The starting design is a 67-residue minibinder whose two helices lie across strands, loops and a helix of its target, a methanogenesis regulatory protein FilR1 middle domain-containing protein. All structures and binding effects described here are computed, not measured.

Target sequence: MEKIGWLSDSVLVTDSETDIFKVHSNFINLLRDAKEIRGVSSIFVPEFSSLFEELILKKKVDVHLVLKKEVQEKIDKEILKEIFSIKGSKFNLYILEENIKAAFTVTDYFFSIGFVRMDGTYDYSNDLISYSKKAIAWGYELFEYYVKLSKRVTSL

Starting binder sequence: QRRRSLSREERRRRRRREFEEYFEYSFNALYEEFREVAKNFGDDDKELLEEFEELFREFLRAIRQYF

The two are predicted to dock like this:
Amino acid sequence: MEKIGWLSDSVLVTDSETDIFKVHSNFINLLRDAKEIRGVSSIFVPEFSSLFEELILKKKVDVHLVLKKEVQEKIDKEILKEIFSIKGSKFNLYILEENIKAAFTVTDYFFSIGFVRMDGTYDYSNDLISYSKKAIAWGYELFEYYVKLSKRVTSL
Amino acid sequence: QRRRSLSREERRRRRRREFEEYFEYSFNALYEEFREVAKNFGDDDKELLEEFEELFREFLRAIRQYF
């Protein structure tokens, strides 16, 4: 009776007064341990350039990203050109023109989803992380719908 | 006169209710987006949405235990 559903392996990560970037830092650290990453992002994350360099260019992690068009346009074009120039890269980029609010990630070992504030903006201060297989499988199914809604980009 | 002090217990209950309302709003907003995304392909995908609702209610239940 101690564990119930997929929340038994889940945690809500919340920023604190002494660590206003805790949610962001925790998420970035989790990604560094992932072997396979699938993400849908409606928001720009300032660390995208350094993450892309570390995970995709150096570690060759299998990465699939669905980005809202406005978010993709904010990414350093020279970084994207370098990523697309590497043969054998496991990077798959998809561009979404529809206006979406969701930001979630599914990897080989965790699922992560953010929240939307009542004013319609993204909540950077709270993140739900689940390590359950059910949440991961569910996130993978959801990700496929976003891929179908998007257009794949193979070069700049 | 002045609303003064909610007891500590009343303040705690108010914060819990505010958290529950916030998360309920957010999950409903995400649910509607997920439904619309699936519908773009003529798909209702009731199982996907029902699993999200179940997970959401389990999340709310867990939050209530903490507050």

The binder's first helix runs from the target's Phe115–Met118 loop to a helical surface bearing Tyr145, Tyr146 and Leu149. Along the way, binder Ser26 and Glu33 form hydrogen bonds to the target backbone, while Leu30 and Phe34 meet hydrophobic side chains. The second helix returns past target Trp138 toward Leu128. Each variant is made from the best design so far and compared with it.

The variant F23I+V37Q+L55F is predicted to diminish binding sharply. In the starting design, binder Phe23 touches target Leu12 and Phe115, binder Val37 meets target Tyr145, Tyr146 and Leu149, and binder Leu55 touches target Trp6. The variant cannot be placed reliably, so its contacts are unknown and no single edit can be blamed.

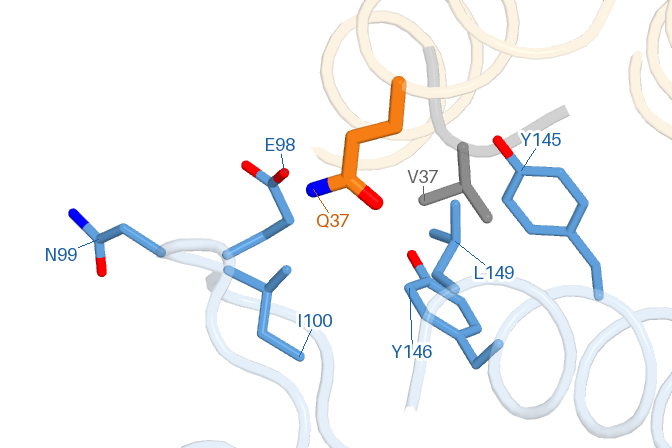
V37Q near target Tyr145, Tyr146 and Leu149, with the old side chain gray, the new one orange and target residues blue. Throughout, dashed lines are the polar contacts of just the one model drawn; the description keeps to bonds found in a majority of the models.

With Y22L+Y25F+L48F+Y66T, computed binding goes up. Binder Phe48 keeps the leucine's contacts with target Trp138 and Tyr145 and adds Glu141 and Leu142, suggesting that the ring covers this helix more fully. Binder Phe25 adds target Val116, Thr66 reaches target Leu12, and Leu22 gives up the tyrosine's hydrogen bond to target Asp123. The contributions cannot be separated, and all four edits are carried forward.

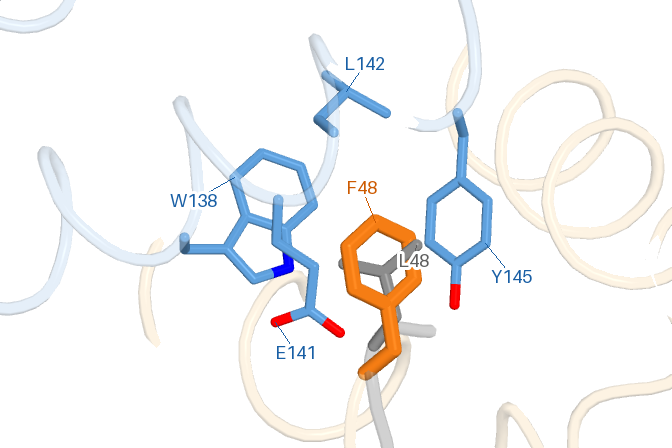
L48F with target Trp138, Glu141, Leu142 and Tyr145.

V37R alone sends computed binding steeply down, leaving no dependable model of the complex. The valine sits among target Tyr145, Tyr146 and Leu149, a largely hydrophobic site that probably accommodates a long, charged side chain poorly.

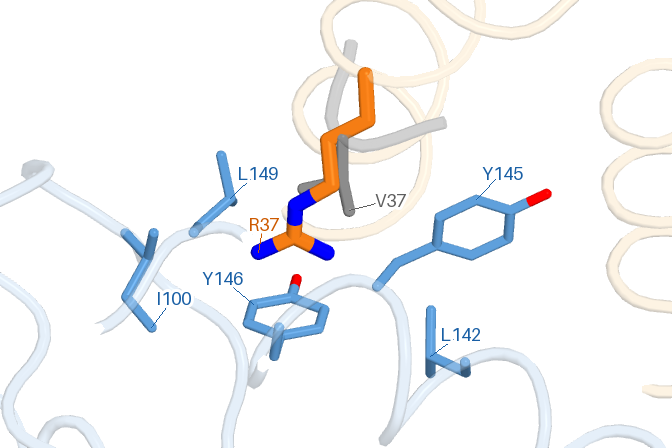
V37R superimposed on the earlier pose, with target Tyr145, Tyr146 and Leu149.

F19M+E33P+F59H is predicted to diminish binding greatly, and the binder shifts. Its Pro33 lacks the glutamate's hydrogen bonds to target Lys101, Ala102 and Tyr146 and may distort the helix. Binder His59 hydrogen-bonds to target Ser10 but loses the phenylalanine's hydrophobic contacts with target Phe111 and Ile113, while binder Met19 retains only target Asn126.

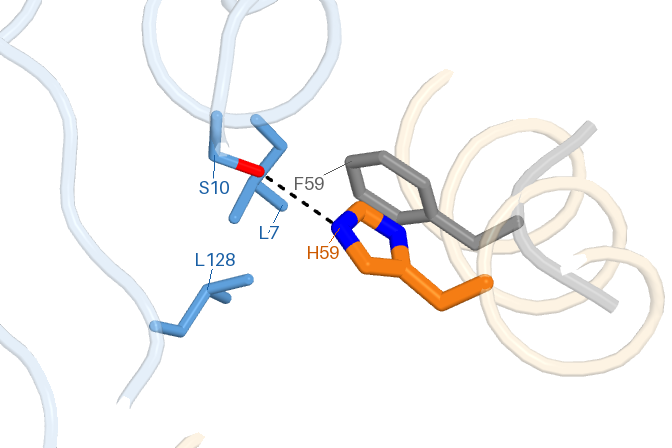
F59H with target Leu7, Ser10 and Leu128, the old binder superimposed on the new pose.

Computed binding falls far with E33F+F48K+L55V, and the binder's placement becomes uncertain. The edits remove the hydrogen-bonding carboxylate of Glu33, put a charge where a ring lay against target Trp138 and Leu142, and shorten the leucine that reached target Phe111 and Ala135. Any of these could contribute.

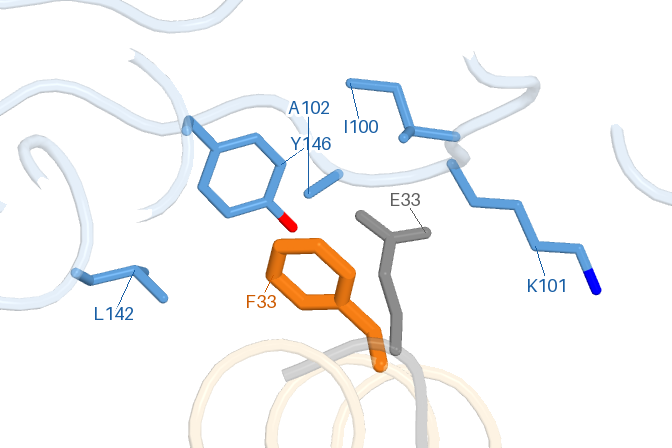
E33F overlaid on the earlier pose, with target Lys101, Ala102 and Tyr146.

For L22Q+V37R+A38S, computed binding drops substantially. Binder Gln22 loses target Phe115, and binder Ser38 lacks the alanine's contact with target Tyr145. Binder Arg37 forms a salt bridge to target Glu98 and a hydrogen bond to Tyr145, but these apparently do not offset the lost hydrophobic contacts.

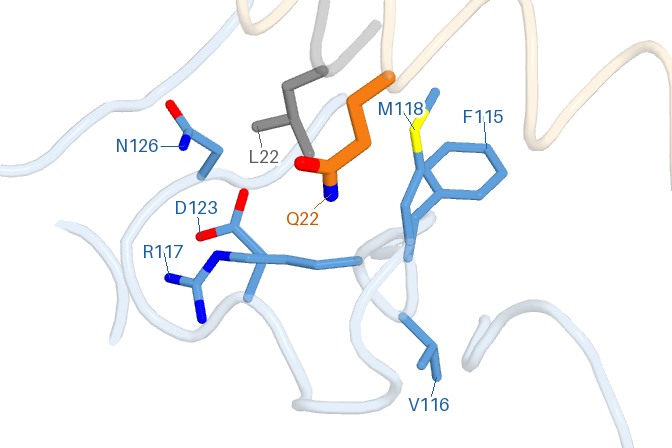
L22Q with target Phe115, Arg117 and Asp123.

F19I+V37L+A62H is predicted to diminish binding severely. In a shifted pose, binder Ile19 keeps only target Leu12, and binder Leu37 trades target Tyr145 for Glu98. Binder His62 merely grazes target Leu7 and Ser8, whereas the alanine rested against Ser10 and Val11. Extra bulk at position 37 or 62 may displace the helices.

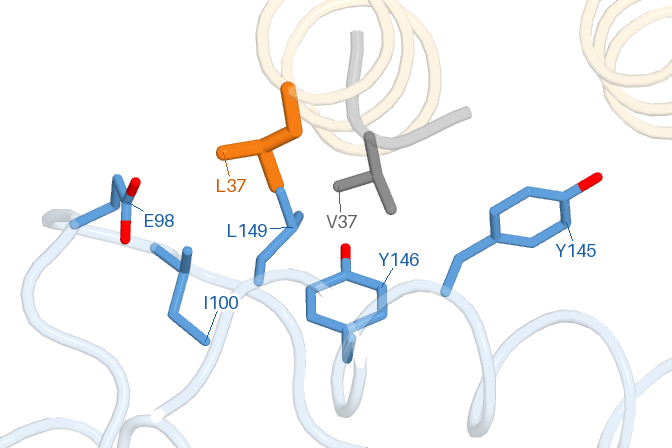
V37L with target Glu98, Tyr145, Tyr146 and Leu149.

With F23M+A38G+R61K, computed binding goes down sharply, and no reliable arrangement emerges. The binder gives up an aromatic ring beside target Phe115 and Leu128 and a methyl group beside Tyr145; glycine also tends to destabilize helices. These seem likelier causes than replacing binder Arg61, which only brushes target Ser8.

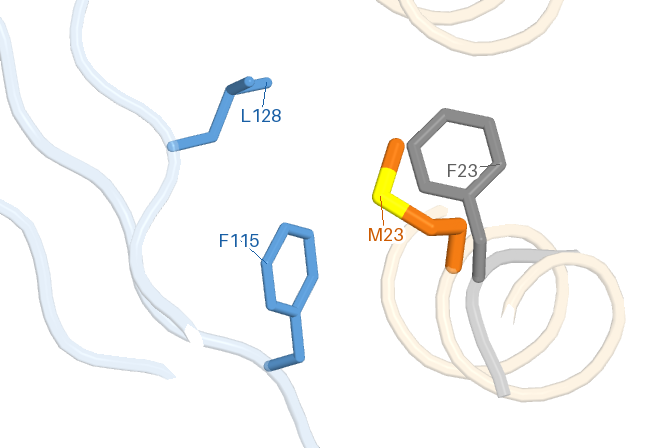
F23M with target Phe115 and Leu128.

A large fall in computed binding follows F25W+F34N+D43W. Binder Phe34 spans target Ile113, Trp138, Leu142 and Tyr146, whereas the small, polar asparagine scarcely reaches Leu142. Binder Trp25 retains only target Met118, and position 43 still makes no stable contact. The binder shifts, breaking the hydrogen bond from its Ser26 to target Val116.

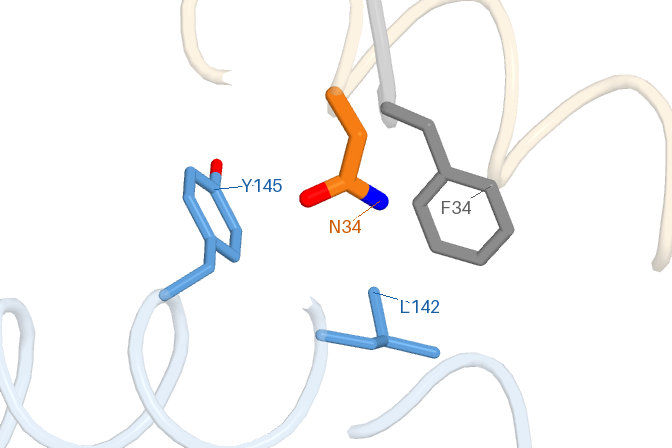
F34N with target Leu142 and Tyr145, the old binder overlaid on the new pose.

F23I+F34L+N40E+F48D is predicted to diminish binding greatly, with no trustworthy placement. Three interface rings disappear together, and binder Asp48 would bring a negative charge near target Glu141. Lost hydrophobic surface and repulsion are plausible explanations, though neither is isolated.

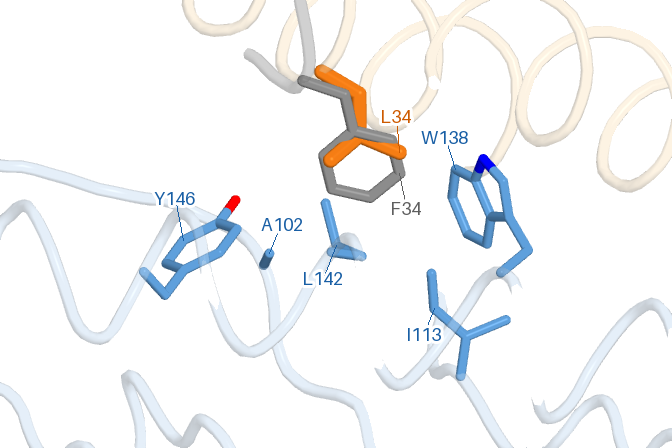
F34L superimposed on the earlier pose, with target Ile113, Trp138, Leu142 and Tyr146.

Computed binding goes down with F41I. The isoleucine meets the same target residues as the phenylalanine, Tyr145, Lys148 and Leu149, so the local contacts do not explain the result. Elsewhere, binder Leu55 and Phe59 lose target Phe111, perhaps reflecting a small readjustment around the smaller side chain.

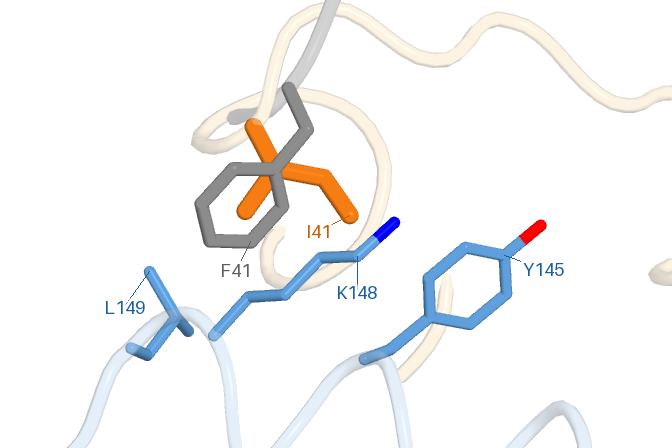
F41I with target Tyr145, Lys148 and Leu149.

E54I+F59Y+I63V+F67L takes computed binding far down and leaves the complex unresolved. Binder Ile54 cannot keep the salt bridge to target Lys134, and binder Tyr59 adds a hydroxyl to a ring seated against target Phe111, Ile113 and Leu128. The other edits shrink side chains beside target Leu12. Together they may spoil the fit over the strands.

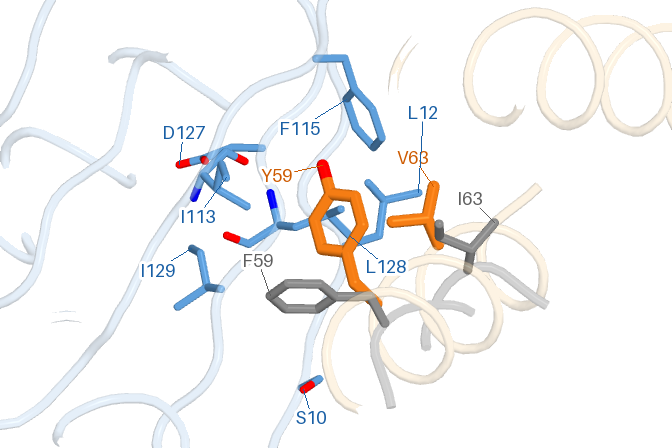
F59Y+I63V overlaid on the earlier pose, with target Ser10, Leu12, Ile113 and Leu128.

E33Y by itself is predicted to diminish binding sharply. The glutamate hydrogen-bonds to the backbone of target Lys101 and Ala102 and to the side chain of Tyr146. A bulky phenol probably cannot reproduce this arrangement, and the variant finds no convincing position.

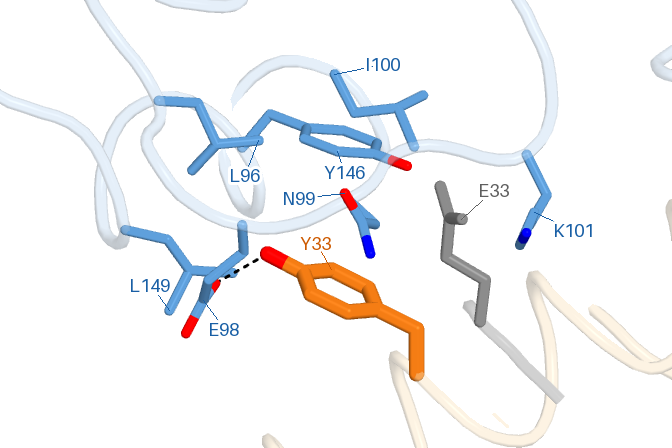
E33Y with target Ile100, Lys101 and Tyr146.

With E33Q, computed binding also drops steeply, and placement is again unreliable. Glutamine is nearly the size of glutamate, but it is neutral and replaces an accepting oxygen with a donor group. This suggests that the target's backbone at Lys101 and Ala102 favors the carboxylate itself.

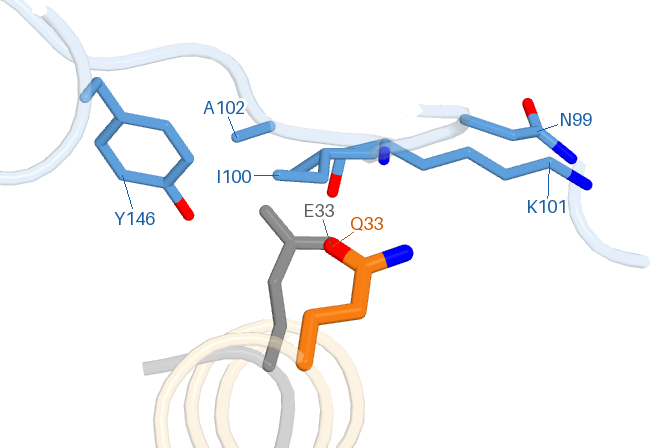
E33Q with target Lys101, Ala102 and Tyr146.

N40R is predicted to boost binding and is carried forward. The arginine keeps the asparagine's contact with target Leu149 and adds a salt bridge to target Glu98, the likely source of the gain. Binder Arg37 reached the same partner in an earlier variant, but Arg40, one helical turn along, does so while leaving the valine in place.

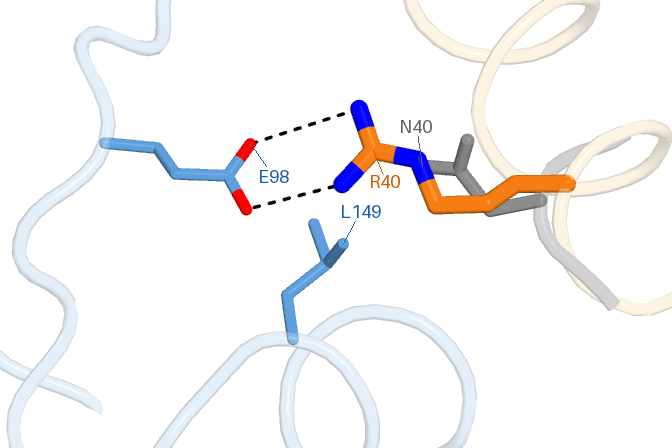
N40R with target Glu98 and Leu149.

Computed binding goes down heavily with L22A+E33R+F48I+E51I. Binder Arg33 pairs with target Glu98 but forfeits the glutamate's hydrogen bonds. Binder Ile48 only skims target Trp138 and Glu141, and binder Ala22 trades target Phe115 for Met118. Removing binder Glu51's like charge near target Glu141 is apparently not enough to compensate.

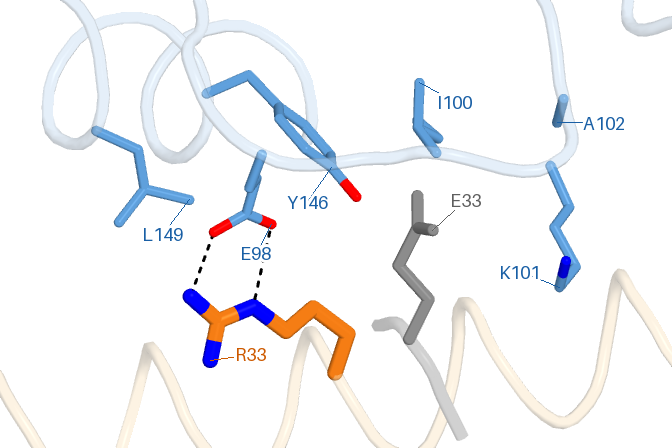
E33R with target Glu98, Lys101, Ala102 and Tyr146.

F19L+S26T+D45I is predicted to boost binding, and all three edits are kept. Binder Leu19 touches target Phe115 in addition to Leu12 and Asn126, while binder Thr26 preserves the hydrogen bond to the backbone of target Val116. Position 45 has no stable contact before or after. Elsewhere, binder Arg15 gains hydrogen bonds to target Thr14 and Asp15, so the first helix may sit better, though the responsible edit is unknown.

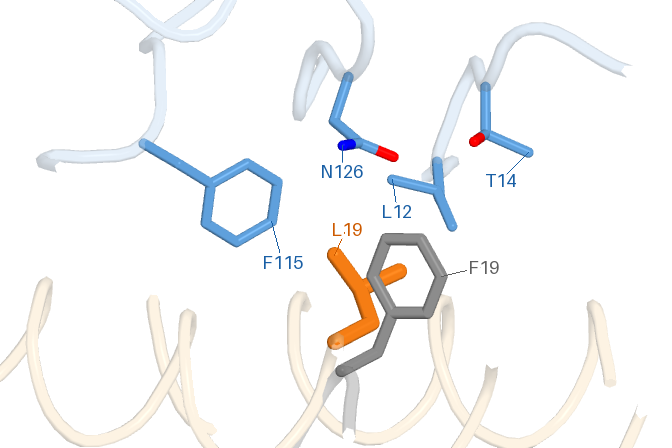
F19L with target Leu12, Thr14, Phe115 and Asn126.

With E33P+F34V+F48Y+I63L, computed binding goes down sharply, and the binder has no well-defined position. Proline again removes the carboxylate that bonds to the target backbone, and valine is probably too short to span target Ile113, Trp138 and Leu142 as binder Phe34 does. These losses could explain the result, so little can be concluded about the milder edits at binder positions 48 and 63.

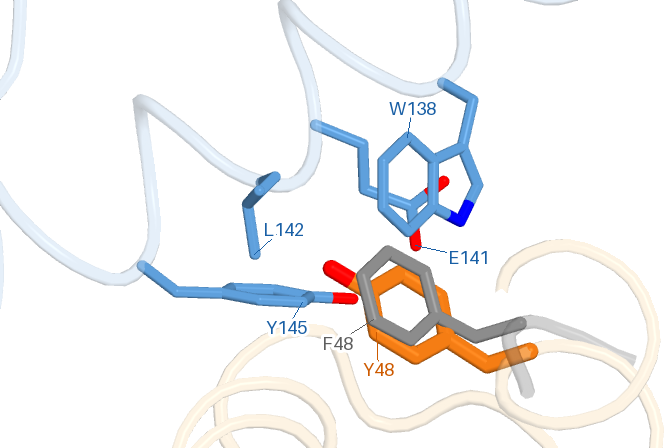
F48Y superimposed on the earlier pose, with target Trp138, Glu141, Leu142 and Tyr145.

R15K leaves computed binding essentially unchanged. Like arginine, lysine hydrogen-bonds to target Thr14 and the backbone of Asp15, suggesting that either long, positive donor serves. The binder retains Arg15.

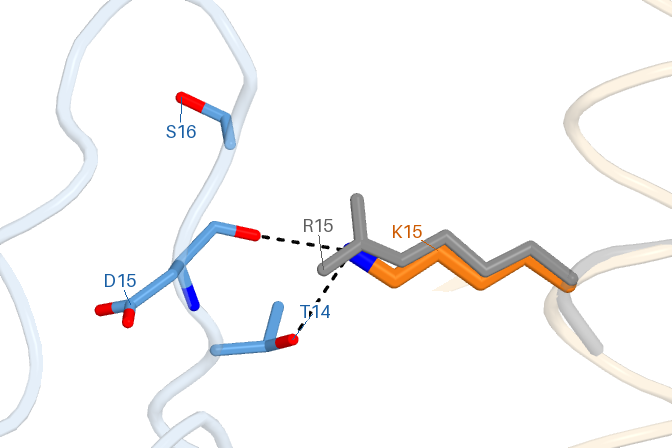
R15K with target Thr14, Asp15 and Ser16.

The best design overall carries F19L+Y22L+Y25F+S26T+N40R+D45I+L48F+Y66T. It is predicted to bind far better than the starting design, and its interface is modelled with confidence.

Final binder sequence: QRRRSLSREERRRRRRRELEELFEFTFNALYEEFREVAKRFGDDIKEFLEEFEELFREFLRAIRQTF

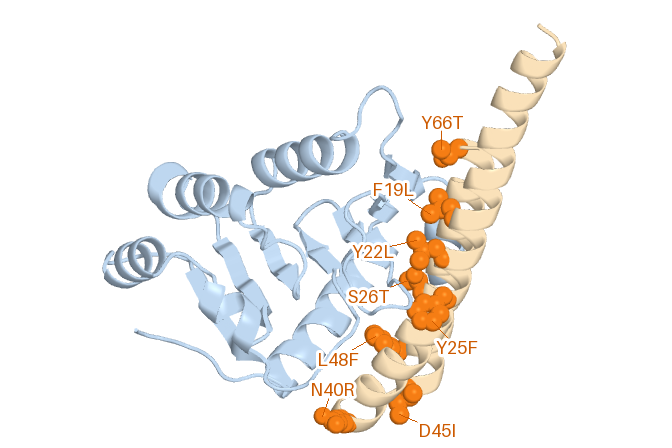
The final complex, with the target pale blue, the binder pale orange and the side chains that differ from the start as orange spheres.

Against this target, the predictions favor a broad hydrophobic face held by a few precise polar contacts. The clearest preference is for glutamate at binder position 33, bonding to target Tyr146 and the Lys101–Ala102 backbone; even glutamine does not substitute. Also favored are a small hydroxyl side chain at binder position 26 for the target Val116 backbone, arginine at 40 for target Glu98, and arginine or lysine at 15 for target Thr14 and Asp15.

On the target helix from Trp138 to Leu149, the predictions favor phenylalanines at binder positions 34, 41 and 48, with a compact valine at 37. The target's strands and Phe115 loop are covered by binder phenylalanines at 23, 25 and 59 and aliphatic side chains at 19, 22, 30, 55 and 63, though the evidence there comes from contacts and combined edits. The changes to avoid are replacing binder Glu33, putting charge or bulk at position 37, making the interface rings smaller or polar, and gaining a salt bridge at the cost of hydrophobic packing or backbone hydrogen bonds.